The target is an HPt domain-containing protein from Puccinia graminis f. sp. tritici.

Target sequence: MSSGIINSLIIAEIAQHGYDHLESVIRSYLSRSIPTIRELERLVETSEYERLAEEANFLKRIAASMGVTRVHVLSTSIAIQSKSNPLRHEHLQLVQQIRLLQRQNSRAEEELLHILSSRRRR

Starting minibinder sequence: MSEEEEFIRRVVEHIKKALSPDMLEKAIEYAKKAIKALKSEDPEKEVEKVLKEMEEELKKLGKSSSSGLSLDDMQFVKDVLIKFITAYRLEKEE

Co-folded model of the target and the binder:
Amino acid sequence: MSSGIINSLIIAEIAQHGYDHLESVIRSYLSRSIPTIRELERLVETSEYERLAEEANFLKRIAASMGVTRVHVLSTSIAIQSKSNPLRHEHLQLVQQIRLLQRQNSRAEEELLHILSSRRRR
Amino acid sequence: MSEEEEFIRRVVEHIKKALSPDMLEKAIEYAKKAIKALKSEDPEKEVEKVLKEMEEELKKLGKSSSSGLSLDDMQFVKDVLIKFITAYRLEKEE
Repeated sequence: MSSGIINSLIIAEIAQHGYDHLESVIRSYLSRSIPTIRELERLVETSEYERLAEEANFLKRIAASMGVTRVHVLSTSIAIQSKSNPLRHEHLQLVQQIRLLQRQNSRAEEELLHILSSRRRR
Repeated sequence: MSEEEEFIRRVVEHIKKALSPDMLEKAIEYAKKAIKALKSEDPEKEVEKVLKEMEEELKKLGKSSSSGLSLDDMQFVKDVLIKFITAYRLEKEE
């Protein structure tokens, strides 16, 4: 179902190189994105905004390459806001954005694993 | 007029691949309300009304995990819209 969480065109391009390649790329994304989001949560809590922007930019790049569209959008916003020296109210917005980011990445995980399951029979 | 169309276009282009068609229609609806509020006589007050309206719709949609997709969709739209509202205000401050 087209939920707007995963870009199916990007998935199709990756899958052209075979199921083993698709699985490898998906699992690499999950193994890197999940700890990165956990680190974003830690960094916002300690107000380490320069590092927060760096980690958000990393997540932005891997989400774009994997077609995880909401994670890409949110991480881009987080990186930009982190670099602008957020004030107290902007800090709270960052906290809420990172929590939303975690939920959207969890939804992406479900869809990516479903893609692997469905394509295995092919 | 054209400023309103450009604001809506920027929001739509930013998120259209990240939303289902039904949620994109909602995003356009709220983007129209947001730019109207931003151009009003009291932008801070009117923007707050738009954001509160979105919060109330989110509360009505947030029921269970079976409907959590709608709730998270609206939260994503709200987050993007706040970004564009903020950018608009910054552009007007020289």

Every structure and binding effect described here is computed, not measured.

Predicted affinity following the binder mutations Phe76 to Glu and Asp79 to Tyr is about the same as for the starting design, our first baseline. Originally, Phe76 in helix 4 rests against target Arg70, Val73 and Leu74, while Asp79 touches target Leu74 and hydrogen bonds to Gln97. The variant docks differently: Glu76 hydrogen bonds to target His89, and Tyr79 lies against target His89, Glu90 and Gln93. The new contacts may offset those lost. Neither mutation is kept.

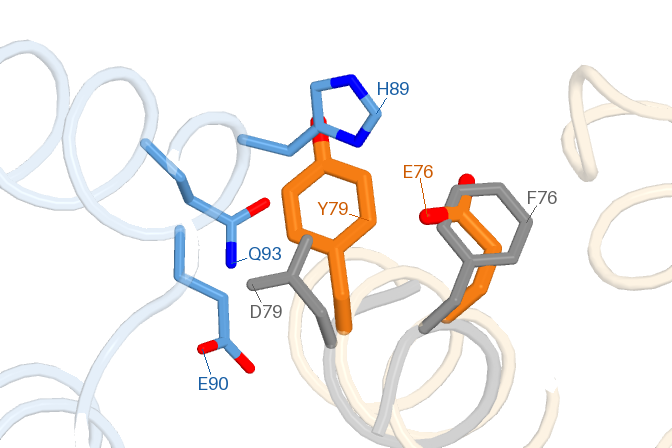
Phe76 to Glu and Asp79 to Tyr, with the old binder laid onto the new pose, old side chains gray, new ones orange, and target His89, Glu90 and Gln93 blue. Only one of the repeated predictions is pictured each time, with dashes for its possible hydrogen bonds; a bond that most other predictions lack is treated as absent in the text.

With Lys17 to Asn, Ala18 to Ser, Asp73 to Gln and Lys83 to His, the binder's modelled association with the target seems to deteriorate. In the baseline, binder Lys17 and Lys83 only graze the target, but the Ala18 backbone hydrogen bonds to target Arg70, and Asp73 forms salt bridges with target Arg70 and Arg107. The variant cannot be placed reliably and is dropped. Removing an acid beside arginines is a plausible cause, though it is not tested alone.

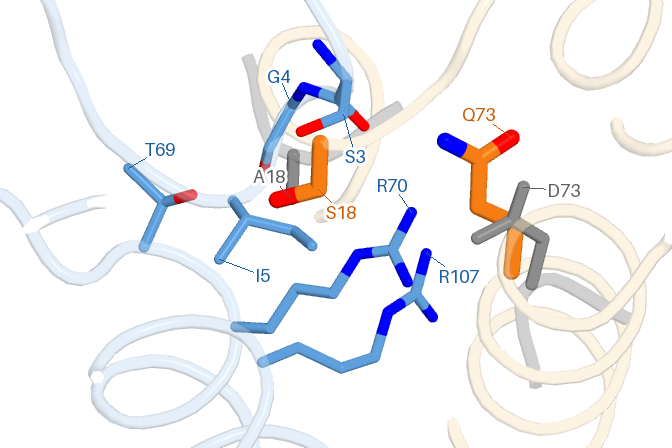
Ala18 to Ser and Asp73 to Gln, laid onto the earlier pose near target Thr69, Arg70 and Arg107.

Next come Gln75 to Glu and Thr86 to Ser, and predicted affinity improves. Binder Gln75 touches target Leu100 and hydrogen bonds to Arg103, whereas Glu75, similar in shape but negatively charged, forms a salt bridge with that arginine. Position 86, further along helix 4, has no consistent contact before or after, so the charge pairing is the likelier explanation. Both mutations enter the baseline.

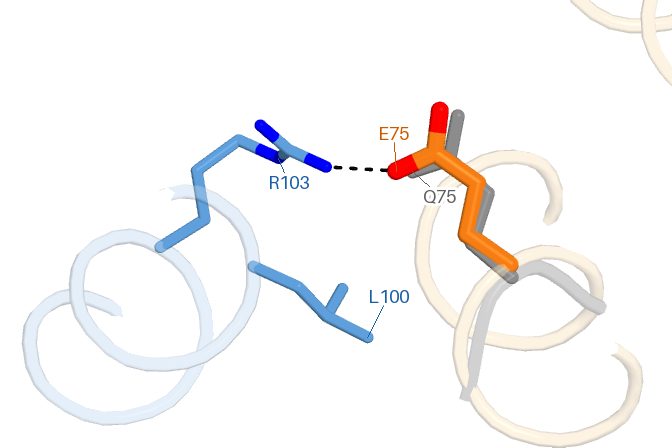
Gln75 to Glu, with target Leu100 and Arg103.

Changing Ala18 to Val and Leu69 to Gly seems to hurt predicted binding badly. Ala18 in helix 1 sits close enough for its backbone to bond to target Arg70, and the binder's loop residue Leu69 leans on target Arg107. No dependable pose emerges afterward. A branched valine may crowd the interface, while glycine removes a side chain and may loosen the loop. The baseline stands.

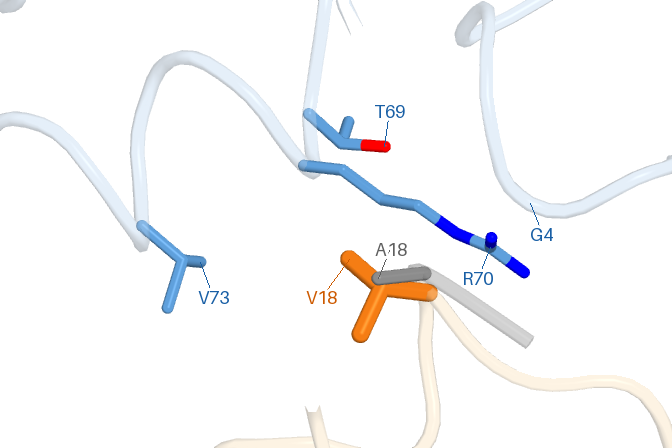
Ala18 to Val, with target Gly4, Thr69, Arg70 and Val73.

Computed affinity following Phe76 to Met falls far below the baseline. The binder's ring lies against target Arg70, Val73 and Leu74, and with methionine there is no convincing docked arrangement. Because this mutation comes alone, it suggests that being hydrophobic is not enough here: the patch seems to suit a flat, rigid ring better than a flexible chain. Phe76 stays.

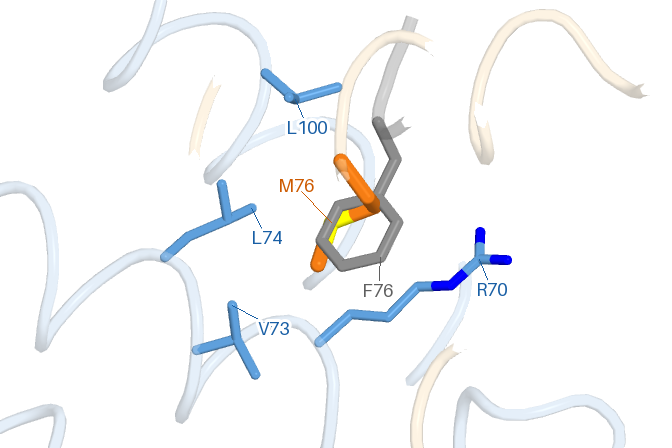
Phe76 to Met, with target Arg70, Val73, Leu74 and Leu100.

With Asp73 to Glu and Phe76 to Gly, the predicted association deteriorates sharply. Glutamate keeps the charge that pairs with target Arg70 and Arg107 but holds it farther out, and glycine removes the binder's ring altogether. The variant has no reliable pose and is discarded. Given the methionine result, losing the ring could be enough, so the effect of the longer acid remains unknown.

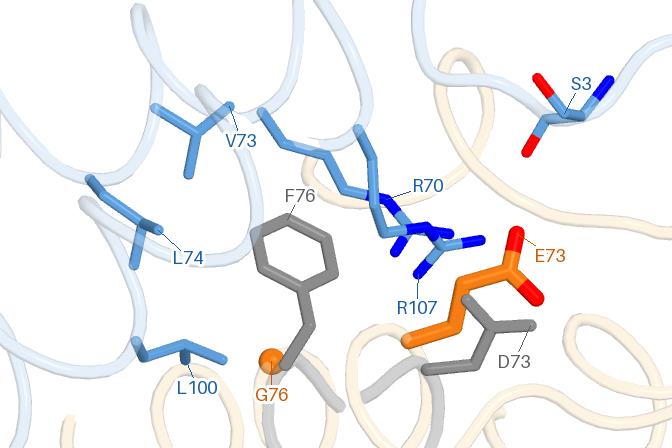
Asp73 to Glu and Phe76 to Gly, laid onto the earlier pose near target Arg70, Val73, Leu74 and Arg107.

The next variant carries Ile15 to Val and Lys17 to Asp in helix 1, and its predicted affinity is improved. Binder position 15 has no stable contact in either form, and position 17 only brushes target Gly4 and Thr69 before and after. These contacts do not explain the gain, although replacing a base with an acid might suit an arginine-rich site. Both mutations are carried forward.

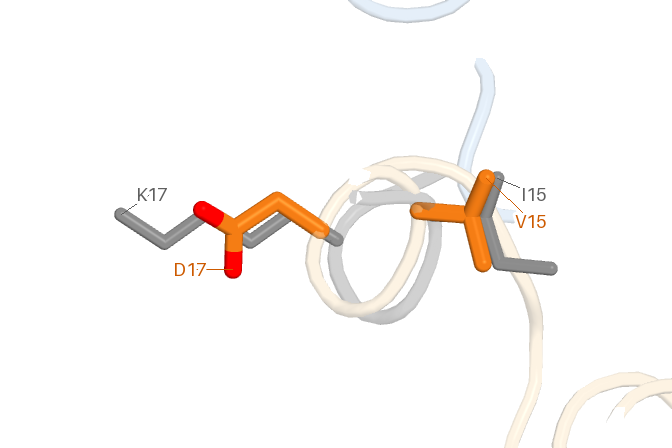
Ile15 to Val and Lys17 to Asp, with no target residue close enough to draw.

Combining the binder mutations His14 to Met, Asp73 to Gln, Phe76 to Trp and Lys83 to Ser seems to hurt modelled binding greatly. The binder adopts a different pose, with Trp76 against target Arg70, Leu74, Leu100 and Gln104, and position 14 moving from the edge of target Val73 onto Leu74 and Gln97. Gln73 loses the aspartate's salt bridges, and Ser83 trades the lysine's contact with target Gln81 for glancing ones. The larger ring and the missing charge may each disfavor the original fit. None of this is retained.

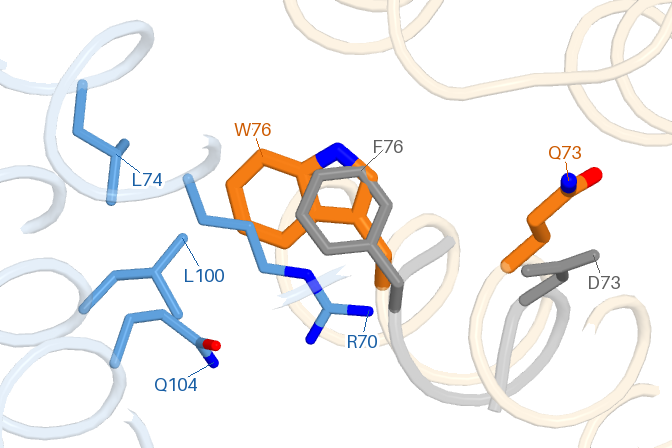
Phe76 to Trp and Asp73 to Gln, with the old binder laid onto the new pose beside target Arg70, Leu74, Leu100 and Gln104.

Relative to the baseline, expected affinity following Met23 to Gln increases. The methionine in binder helix 2 makes no lasting contact, while glutamine hydrogen bonds to target Arg70. An amide oxygen is a good partner for arginine, which probably accounts for the gain. Gln23 joins the baseline.

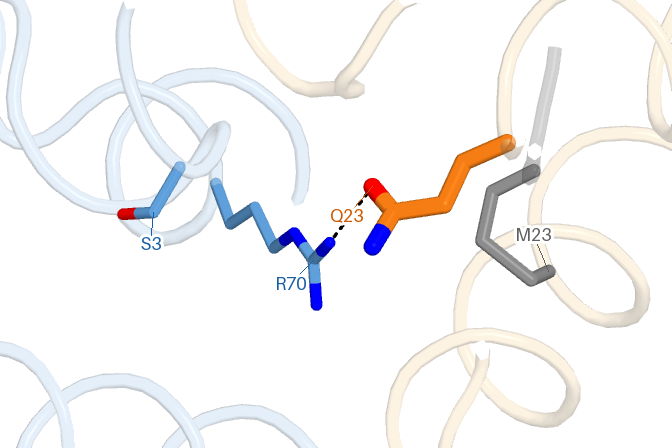
Met23 to Gln, with target Ser3 and Arg70.

With Asp22 to Glu, Asp79 to Ser, Lys83 to Leu and Leu90 to Glu, the binder's computed association seems to improve. Position 22 stays out of contact. On helix 4, the smaller Ser79 preserves the hydrogen bond to target Gln97, Leu83 settles on target Thr76 and Ser77 instead of Gln81, and Glu90 reaches target Ile80.

Elsewhere, binder Val15, Asp72 and Ile82 gain contacts with target Val73, Leu100 and Gln93, respectively. Binder His14 leaves target Val73, and the hydrogen bonds from the Asp17 backbone to target Thr69 and from Gln23 to target Arg70 disappear. Better seating of helix 4 may outweigh these losses, but no single mutation can be credited. All four are kept.

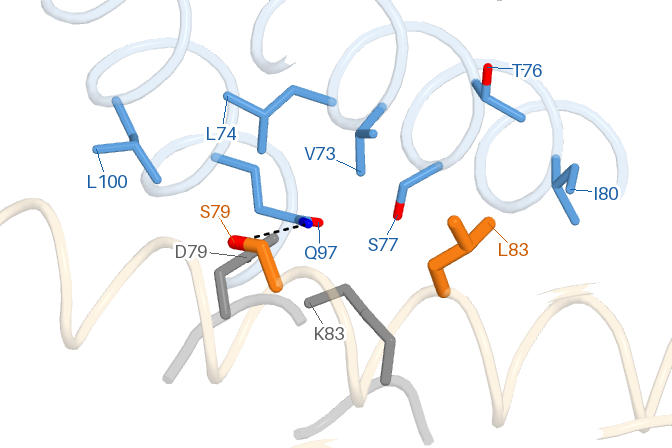
Asp79 to Ser and Lys83 to Leu, with target residues including Thr76, Ser77, Ile80 and Gln97.

Ala18 to Gly and Leu24 to Ala follow, and predicted affinity is much worse. Gly18 retains the backbone bond to target Arg70 but loses alanine's packing against Thr69 and Arg70. Binder Val15, Ile82 and Ser86 also lose their respective contacts with target Val73, Gln97 and Ile80. Position 24 has no regular target contact either way. Glycine may destabilize helix 1, and trimming Leu24 may weaken the binder's own fold. The baseline is unchanged.

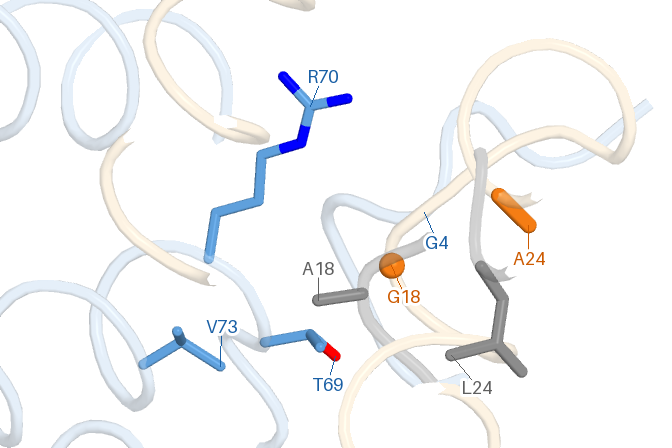
Ala18 to Gly and Leu24 to Ala, with target Gly4, Thr69, Arg70 and Val73.

The His14 to Leu mutation seems to help predicted binding. In the baseline, this helix 1 histidine lies against target His72 and hydrogen bonds to Thr76. Leucine gives up the bond and packs against both residues. A nonpolar fit may be worth more here than a polar contact that competes with water. Leu14 is adopted.

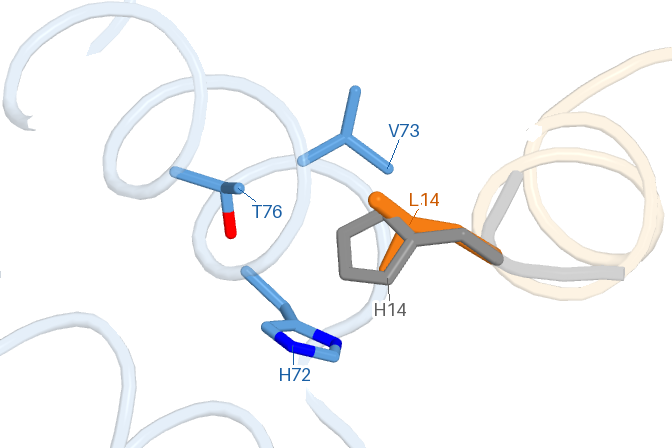
His14 to Leu, with target His72, Val73 and Thr76.

Modelled affinity following Glu75 to Arg decreases from the baseline. Either side chain touches target Leu100, but the salt bridge with target Arg103 gives way to neighboring positive charges, and binder Asp72 loses its hydrogen bond to target Gln104. Repulsion is the likely cause, consistent with the earlier gain when Glu75 arrived. The glutamate remains.

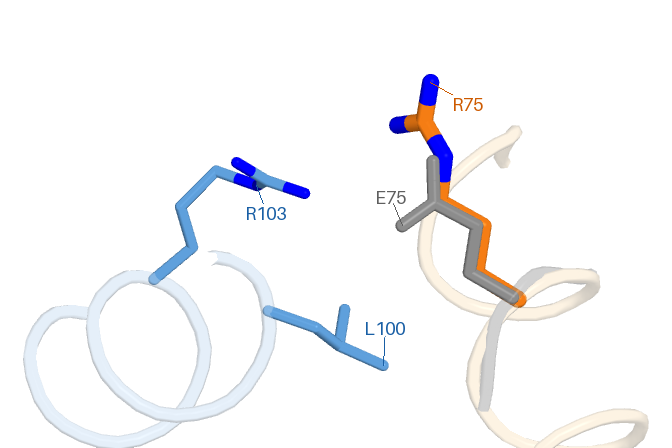
Glu75 to Arg, with target Leu100 and Arg103.

With Ser64 to Glu, the predicted association seems to hold. This position in binder helix 3 does not engage the target steadily in either form. Elsewhere, binder Ala18 regains a backbone bond to target Arg70, while Asp72 loses packing against target Arg103. An added acid apparently offers little without a partner, and it is not carried forward.

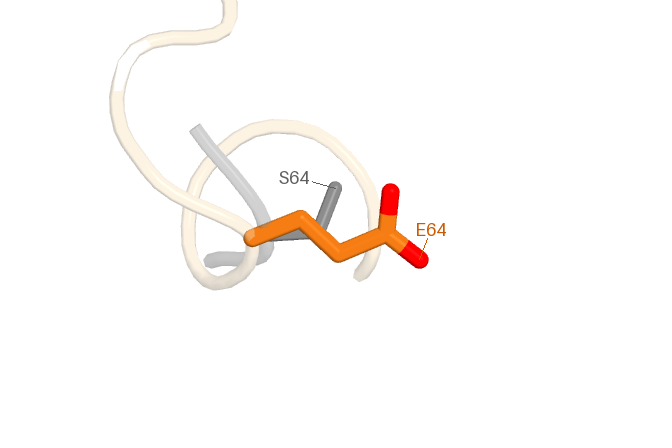
Ser64 to Glu, with no target residue close enough to draw.

For Glu48 to Gln, also in helix 3, computed affinity is maintained. The glutamate has no persistent contact and the glutamine merely skims target His89, so the position is probably too peripheral for this swap to matter. The baseline keeps Glu48.

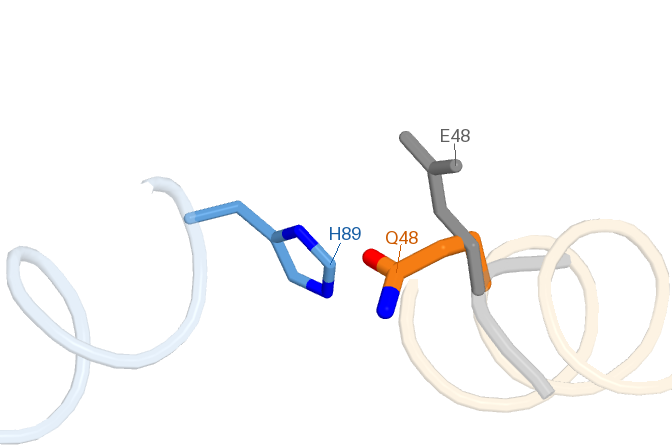
Glu48 to Gln, with target His89.

Together, Ala18 to Lys, Glu75 to Thr, Leu83 to Phe and Ala87 to Met seem to hurt predicted binding severely. Lys18 brings positive charge near target Arg70 and Arg107, and Thr75 touches target Gln97 and Leu100 without the salt bridge to Arg103. The pose shifts: position 83 moves from target Ser77 to His72, Val73 and Thr76, and Met87 loses alanine's faint contact with target Ile80. Binder Ile82 picks up target Ser77 and Ile80, but binder Leu14 and Val15 lose their packing. Poorer charge matching and added bulk may both contribute, and the variant is set aside.

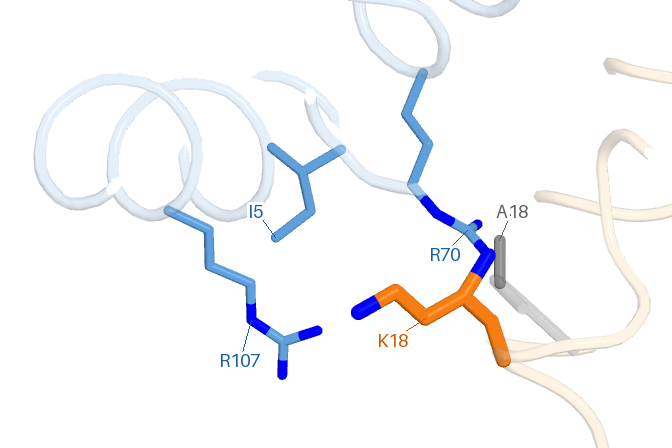
Ala18 to Lys, with the old binder laid onto the new pose near target Ile5, Arg70 and Arg107.

The best design is therefore the baseline reached with His14 to Leu, and it is predicted to bind far better than the start, with a confidently modelled interface. It also carries Val15, Asp17, Glu22, Gln23, Glu75, Ser79, Leu83, Ser86 and Glu90.

Final sequence: MSEEEEFIRRVVELVKDALSPEQLEKAIEYAKKAIKALKSEDPEKEVEKVLKEMEEELKKLGKSSSSGLSLDDMEFVKSVLILFISAYREEKEE

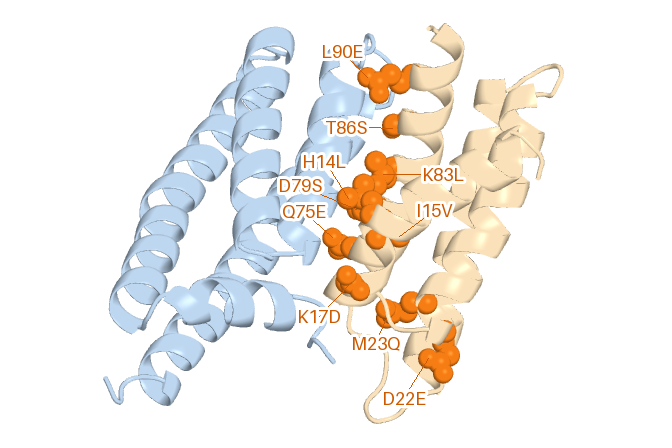
The whole final complex, with the target pale blue, the binder pale orange, and side chains that differ from the start as orange spheres.

Against this target, the predictions favor a binder whose helix 4 presents an aromatic ring beside a cluster of acids. Binder Phe76 covers target Arg70, Val73 and Leu74. Nearby, Asp73 pairs with target Arg70, while Asp72 and Glu75 pair with target Arg103 and rest on Leu100. Further along, the favored design uses a small polar Ser79 to bond to target Gln97, nonpolar Ile82 against target Gln93 and Gln97, and Leu83 against target Ser77. Binder Ser86 and Glu90 meet target Ile80, and that glutamate also pairs with target Lys83, though none of these later positions is tested alone.

On helix 1, the predictions favor modest nonpolar side chains: Leu14 against target His72 and Thr76, Val15 against target Val73, and Ala18 against target Thr69. Glutamine is also favored at binder position 23, although its hydrogen bond does not persist.

They argue against placing positive charge beside the target's arginines or removing the acids that face them. They also favor leaving Ala18 alone, since every variant that replaces it fares worse, albeit always alongside other mutations. Above all, they favor keeping Phe76: methionine alone is very costly, variants with glycine or tryptophan fare far worse, and the one with glutamate only breaks even in a different pose.